# Mutations in a nanobody designed against a plasmid stabilization protein

The target is a plasmid stabilization protein from the Chryseobacterium group.

Target sequence: MTWTNKQIVSLLQDVNKVTLDLKNGKFNQFQRYSKDIRSALIGKKHVRMYFRKENESQIRILLFFDMRQNPEKIIDLLR

Starting nanobody, with both chains numbered sequentially: EVQLVESGGRLVRTGGSLRLSCAASGFTISEAFVGWFRQAPGKEREVVAAIDEIPGFRWHADSVKGRFTISRDNAKNTVYLQMNSLKPEDTAVYYCAALPLTIRLDDPPFYWGQGTQVTVSS

Backbone model:
Amino acid sequence: MTWTNKQIVSLLQDVNKVTLDLKNGKFNQFQRYSKDIRSALIGKKHVRMYFRKENESQIRILLFFDMRQNPEKIIDLLR
Amino acid sequence: EVQLVESGGRLVRTGGSLRLSCAASGFTISEAFVGWFRQAPGKEREVVAAIDEIPGFRWHADSVKGRFTISRDNAKNTVYLQMNSLKPEDTAVYYCAALPLTIRLDDPPFYWGQGTQVTVSS
Repeated sequence: MTWTNKQIVSLLQDVNKVTLDLKNGKFNQFQRYSKDIRSALIGKKHVRMYFRKENESQIRILLFFDMRQNPEKIIDLLR
Repeated sequence: EVQLVESGGRLVRTGGSLRLSCAASGFTISEAFVGWFRQAPGKEREVVAAIDEIPGFRWHADSVKGRFTISRDNAKNTVYLQMNSLKPEDTAVYYCAALPLTIRLDDPPFYWGQGTQVTVSS
């Protein structure tokens, strides 16, 4: 997986934005993967970040998935 | 309570080598995405290298590939940047930054060190 400097910077900015939305209670706006797992498109939509709400004050980042990879691998990694 | 402290920056000659350290406290470095960044005077901060919790993942910018190597020592809760074949254009303040994979919503998601100066003379 080869990322440019600009893609990494954009990714970091998008993580900040998602975290801010989550701080403001906006968990349900993100695409649902399962009961407790949501995802967001980041890095100019090349990367999908999966995350789980651990409690009212904590989120666990589970996976950064490059959207150019085989989607069936997502299912195996998230099991 | 979370801190990142860089050390090891100094003056070195072109062609020399240097190892930077980023010591973490308040979280476990092996459960974080960690990157080395640098900023030269008058330039934007750029990412140089990164490592995450997944074994074997390491990324290096093209400008340093083959010369710099990021690594981690979990026992010391520390990430390193080994810099070889140094050039004057590597002169910058080097920062480490970390994204812990368990994010407290009351905190910023990324933590930054204060930086360590690397100067490469001809």

All structures and binding outcomes here are computed predictions, not measurements.

## 1. L99→F/L105→Q

The L99→F/L105→Q mutant comes out behind the starting design in the prediction. In the starting CDR3 loop, L99 rests against target V15 and I61, while L105 lies against target L22, S57 and I59 and forms a backbone hydrogen bond with S57. The mutant cannot be placed reliably, so its contacts are unknown. Crowding at 99 or a polar amide in the largely hydrophobic site at 105 could be responsible.

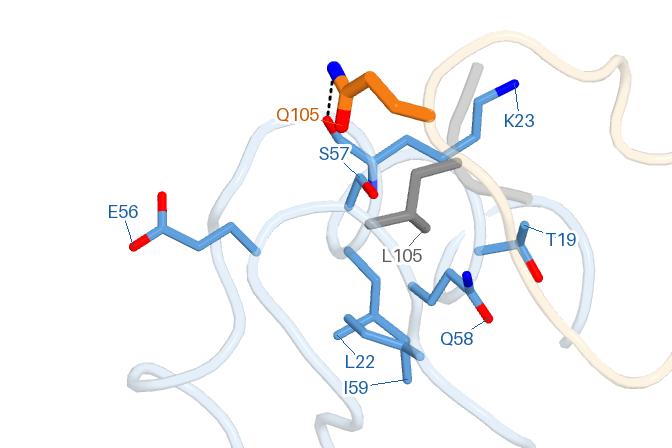
L105→Q near target L22, S57 and I59, with the old side chain gray, the new one orange and target residues blue. Here and below, any dashes link polar atoms that lie close in one sampled model; the text follows the consensus of the predictions, so the two can differ.

## 2. W59→S

W59→S comes out ahead in the prediction and becomes the best design so far. The CDR2 tryptophan covers target W3 and I8 and hydrogen-bonds to the W3 backbone, whereas serine only grazes target T2. The binder shifts: its I54 and L99 reach target F64, its I103 reaches target T19, and L99 leaves target V15. The benefit may lie in this repositioning, since serine itself contributes little contact.

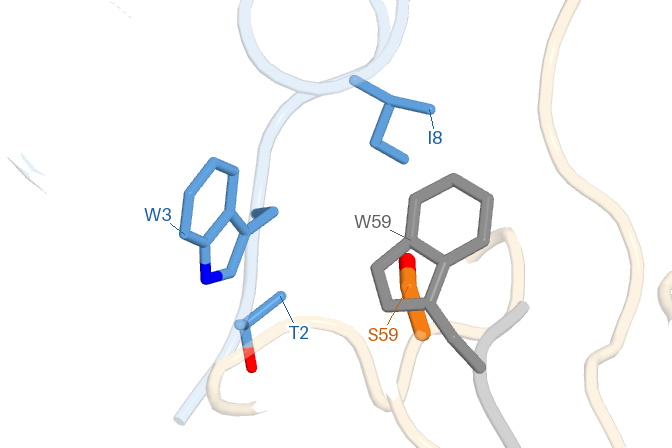
W59→S beside target T2, W3 and I8.

## 3. F57→M/L99→Y/F110→D

The prediction puts F57→M/L99→Y/F110→D behind the best design so far. Binder residue 57 moves from target I8 to L11 and F64, and residue 99 from target I61 and F64 to L12. Where F110 covers target L12, V15 and N16, aspartate only brushes N16. A charge beside this hydrophobic helix face is plausibly costly, although the mutations are not separated.

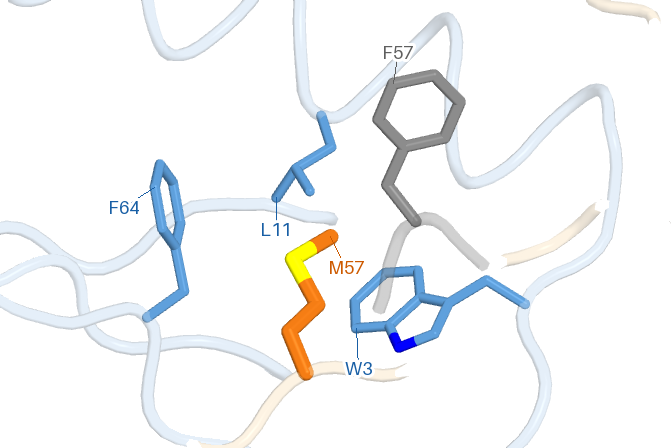
F57→M near target W3, L11 and F64, with the old binder laid onto the new pose.

## 4. P55→G/L101→F

With P55→G/L101→F, the prediction is about level, and neither mutation is kept. Glycine trades proline's packing against target F64 for glancing contacts in the same area. Phenylalanine loses leucine's contact with target R60 but preserves the backbone hydrogen bond to target I61, which may explain why the larger side chain is tolerated.

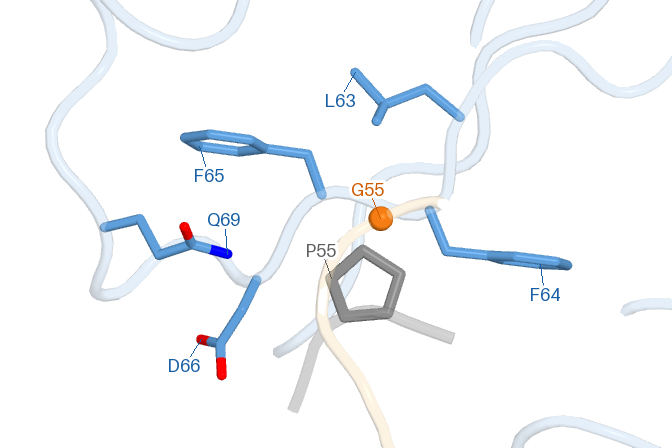
P55→G beside target L63, F64, F65, D66 and Q69.

## 5. T102→Y/P109→N

T102→Y/P109→N comes out far behind in the prediction. Tyrosine spreads across target E54, Q58 and R60, hydrogen-bonding to Q58 instead of R60. Binder P109 sits against target N16 and T19; asparagine keeps the T19 contact and hydrogen-bonds to target N16 and K23. Elsewhere, the binder's L99, L101 and I103 lose packing against target F64, R60 and I59, respectively. The new polar bonds apparently fail to offset lost packing or lost proline rigidity.

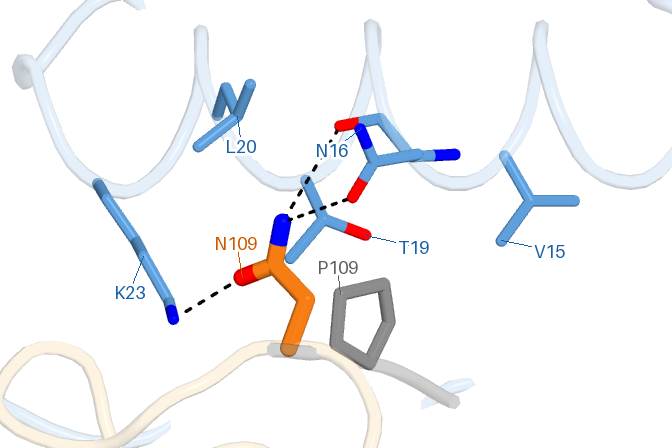
P109→N near target N16, T19 and K23.

## 6. I103→P/R104→S

The I103→P/R104→S mutant falls far behind the best design so far. Proline retains contact with target I59 and I61 and a backbone bond to I59, but loses target T19. Serine gives up arginine's packing against target Q58, and binder T102 loses its hydrogen bond to target R60. Proline lacks a backbone NH and may distort pairing with the target strand here, though its effect is not isolated.

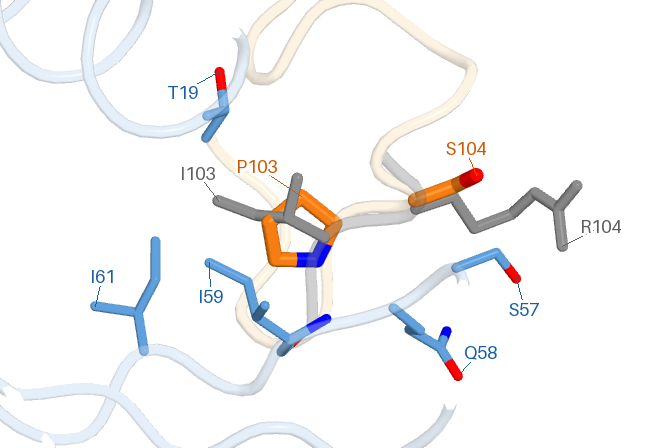
I103→P/R104→S beside target T19, Q58, I59 and I61.

## 7. P55→G/S59→W/F110→V

P55→G/S59→W/F110→V comes out roughly even in the prediction and is not retained. The restored tryptophan regains target W3 and I8, glycine makes no stable contact, and valine only skims target L12. The pose shifts, with binder I54 leaving target F64 and binder I103 leaving target T19. Because tryptophan returns without a net penalty, its cost may depend on, or be offset by, the accompanying mutations.

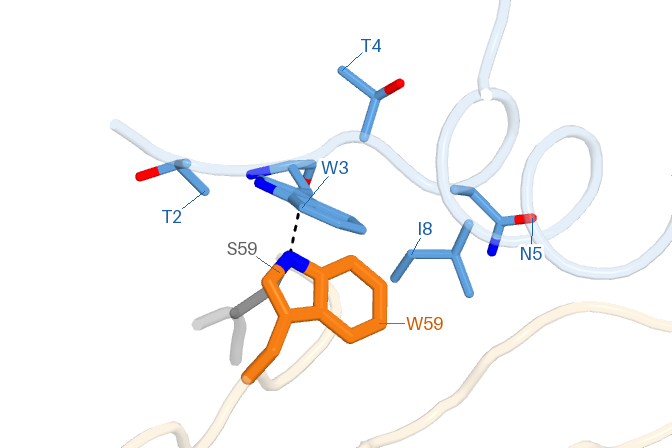
S59→W near target T2, W3, N5 and I8.

## 8. T102→V/D106→S

The prediction changes little for T102→V/D106→S. Valine resembles threonine in shape but lacks its hydroxyl, and it packs against target Q58 and R60 without the hydrogen bond to R60. Binder residue 106 stays at the fringe of target K23 as either aspartate or serine. The hydrogen bond from 102 therefore appears dispensable.

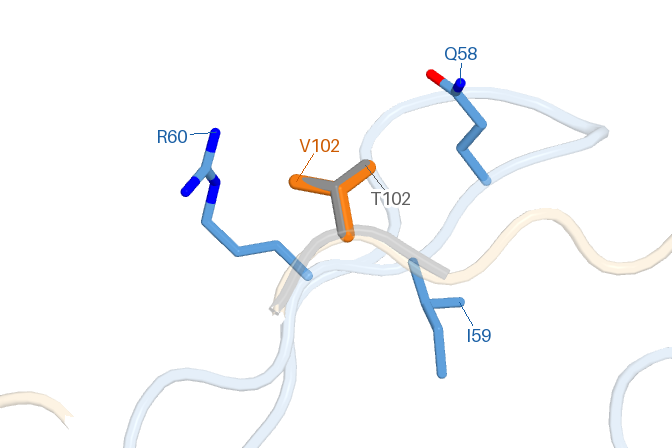
T102→V beside target Q58, I59 and R60.

## 9. S59→W/I103→Y/L105→D

S59→W/I103→Y/L105→D lands far behind in the prediction, with no dependable model of the complex. In the best design so far, I103 contacts target T19, I59 and I61, and L105 contacts target L22, K23, S57 and I59. Both aliphatic side chains thus bridge the target's helix and strand, where a bulky phenol or a carboxylate probably fits poorly.

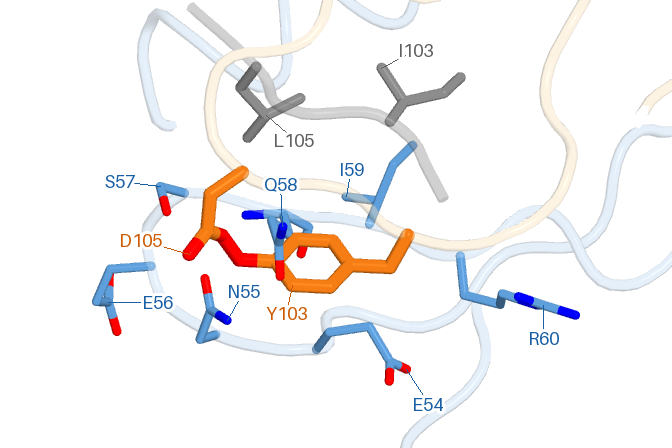
I103→Y/L105→D along target E54 to R60, with the mutant laid onto the earlier design's pose.

## 10. L101→F/T102→L

For L101→F/T102→L, the result is about level with the best design so far. F101 keeps the backbone bond to target I61, and L102 lies across target E54, Q58 and R60. Target R60 loses both its hydrogen bond to binder residue 102 and its salt bridge to binder E31. Broader packing may compensate, suggesting that this side of the strand accepts varied chemistry.

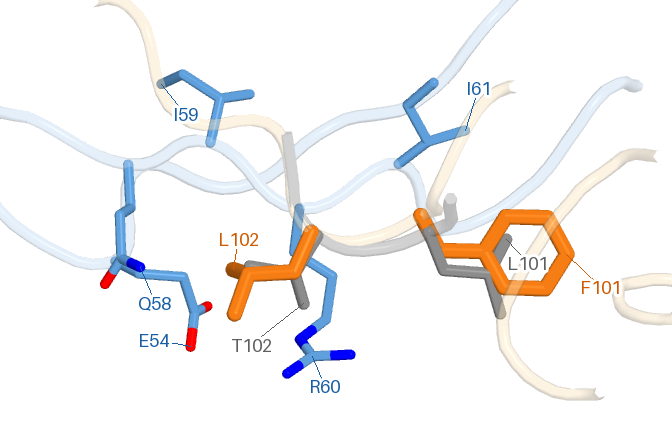
L101→F/T102→L beside target E54, Q58, R60 and I61.

## 11. L99→V/T102→S/I103→G

In the prediction, L99→V/T102→S/I103→G comes out far behind. Valine loosens contact with target I61 and F64, and serine keeps the hydrogen bond to target R60, although binder E31 loses its salt bridge there. Glycine preserves the backbone bond to target I59 but removes all of isoleucine's packing against target T19, I59 and I61. An unfilled hydrophobic site and a more flexible loop are likely contributors.

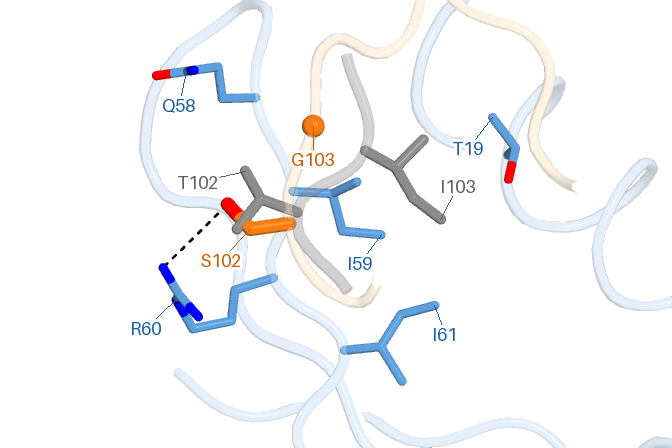
T102→S/I103→G near target T19, I59, R60 and I61.

## 12. R58→Y/P100→A/L105→D

R58→Y/P100→A/L105→D trails far behind the best design so far and yields no trustworthy pose. Before mutation, binder R58 and P100 make only marginal contact with target M1 and I61, respectively, whereas L105 nestles against target L22 and I59. Burying aspartate there is a plausible cause, though removing P100 could also alter the loop's shape.

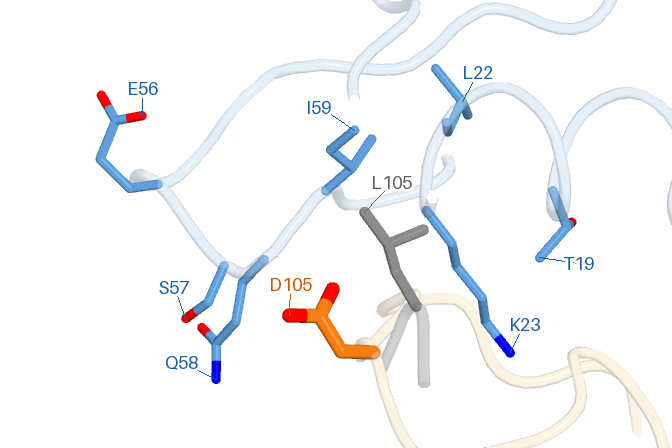
L105→D near target L22, K23, S57 and I59.

## 13. P55→G/T102→N

P55→G/T102→N comes out neither ahead nor behind in the prediction. Glycine reduces contact with target F64, while asparagine's amide takes over the hydrogen bond to target R60. Binder S59 gains a bond to the target W3 backbone and binder L99 regains target V15, without a net advantage. The best design so far still carries only W59→S.

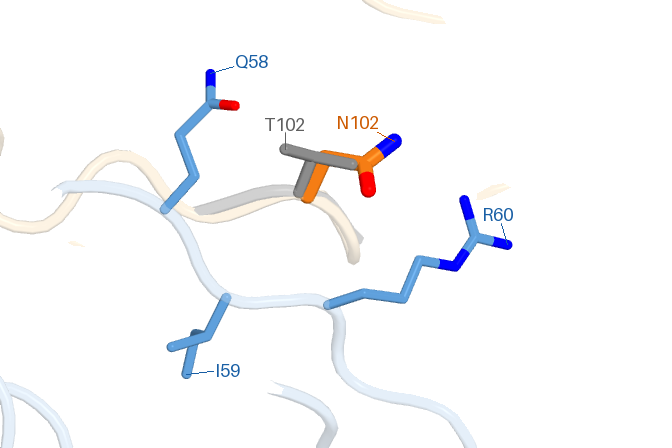
T102→N beside target Q58, I59 and R60.

## 14. I54→F/F57→L/R58→K

The CDR2 mutant I54→F/F57→L/R58→K essentially ties in the prediction. Binder residue 54 stays against target F64, residue 57 moves from target I8 to W3 and F64, and residue 58 remains peripheral, near target M1. Each mutation preserves hydrophobic character or positive charge, which may be sufficient here.

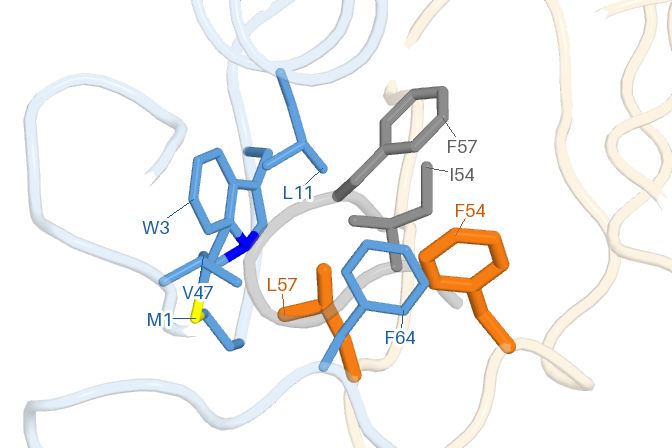
I54→F/F57→L near target W3, L11 and F64, with the old binder laid onto the new pose.

## 15. D107→G

D107→G leaves the prediction about where it is and is not kept. Aspartate has no persistent target contact, whereas glycine forms a backbone hydrogen bond to target K23. Other changes may cancel out: binder V47 and S59 gain target N5 and I8, while binder I103, R104 and F110 lose target T19, Q58 and V15, respectively.

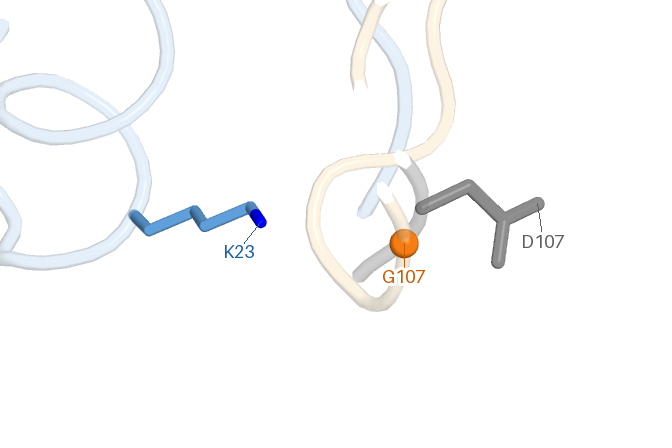
D107→G beside target K23.

## 16. P55→G/L101→P/T102→N

P55→G/L101→P/T102→N comes out ahead in the prediction, and all three mutations are carried forward. Like leucine, P101 contacts target R60 and bonds to the target I61 backbone, presumably through its carbonyl. N102 maintains the hydrogen bond to R60, and G55 loosens contact with target F64. Binder F33 gains target L11.

Mutant 13 differs only in lacking L101→P and is level, so proline accounts for the gain in this background. Its own contacts resemble leucine's, suggesting that it helps by holding the loop in a shape suited to strand pairing.

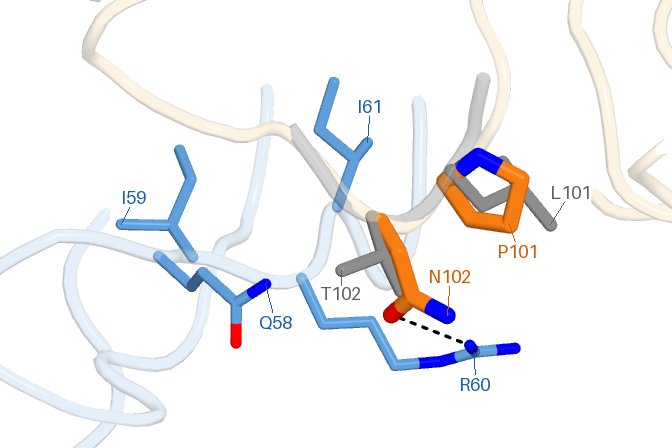
L101→P/T102→N along target Q58, I59, R60 and I61.

## 17. F33→L/I103→E/R104→F

The prediction places F33→L/I103→E/R104→F far behind, and the mutant's position on the target is unresolved. In the best design so far, F33 of CDR1 contacts target L11 and F64, I103 rests on target I59 and I61, and R104 only grazes target S57 and Q58. Glutamate among those isoleucines is probably unfavorable, but the other mutations may share the cost.

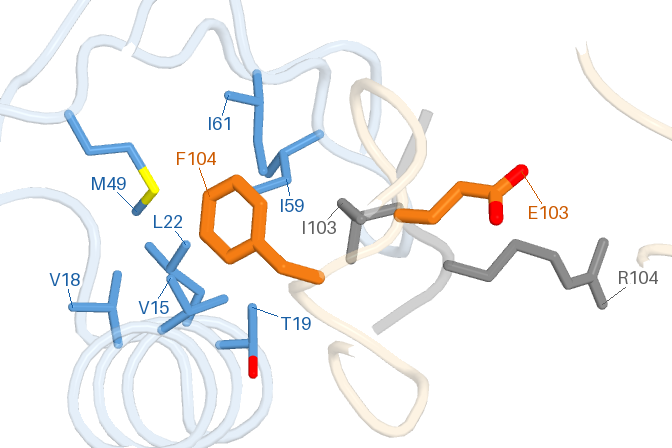
I103→E/R104→F near target T19, L22, I59 and I61, with the mutant laid onto the earlier design's pose.

## 18. L99→V/F110→V

L99→V/F110→V comes out ahead in the prediction, and both mutations are kept. Leucine's packing against target V15, I61 and F64 dwindles to light contact, and V110 retains target L12 while losing V15 and N16. Meanwhile, binder F33 gains target W3, I8 and L12. The smaller side chains may let this ring settle against the helix. Neither mutation earns the credit alone, and each appears separately in an earlier mutant that brings no gain.

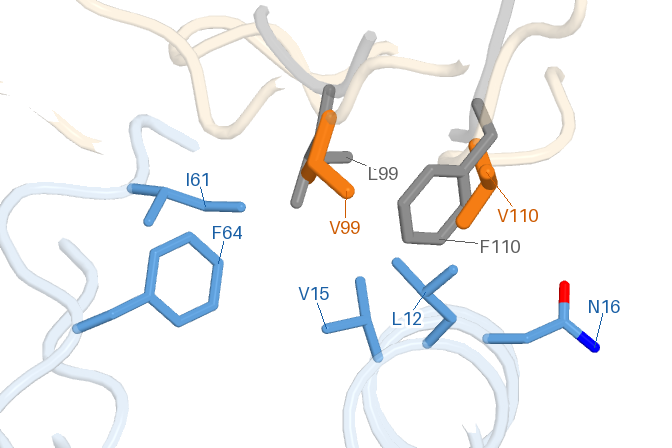
L99→V/F110→V near target L12, V15, N16, I61 and F64.

## Final design

The best design overall is mutant 18, which carries P55→G/W59→S/L99→V/L101→P/T102→N/F110→V and comes out far ahead of the start in the prediction, with a confidently modelled interface.

Final sequence: EVQLVESGGRLVRTGGSLRLSCAASGFTISEAFVGWFRQAPGKEREVVAAIDEIGGFRSHADSVKGRFTISRDNAKNTVYLQMNSLKPEDTAVYYCAAVPPNIRLDDPPVYWGQGTQVTVSS

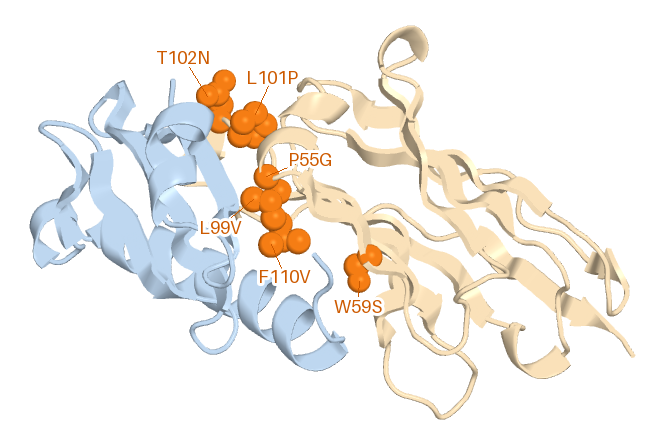
The final complex, with the target pale blue, the binder pale orange and side chains that differ from the start as orange spheres.

## What the predictions favor

The predictions favor a CDR3 that runs along the target strand, with the backbones of binder residues 101, 103 and 105 hydrogen-bonded to target I61, I59 and S57. Proline suits 101, while the aliphatic I103 and L105 fill the space between strand and helix. Every mutant altering 103 or 105 falls behind, although each also carries other mutations.

A second hydrophobic patch centers on the binder's aromatic F33, which meets target W3, I8, L11, L12 and F64, supported by framework F37 and V47. Smaller side chains are favored around this patch: serine at 59, and valines together at 99 and 110. Binder P109 covers target V15, N16 and T19, and binder E31 and D106 form salt bridges with target R60 and K23. Position 102 is permissive, accepting threonine, valine, leucine or asparagine, and conservative changes at 54, 57 and 58 make little difference.

As far as combined mutations can show, the predictions disfavor charge at 103, 105 or 110, glutamine at 105, aromatic rings at 99, glycine, proline or tyrosine at 103, and the pair T102→Y/P109→N. They favor preserving hydrophobic fit and strand pairing over adding hydrogen bonds at their expense.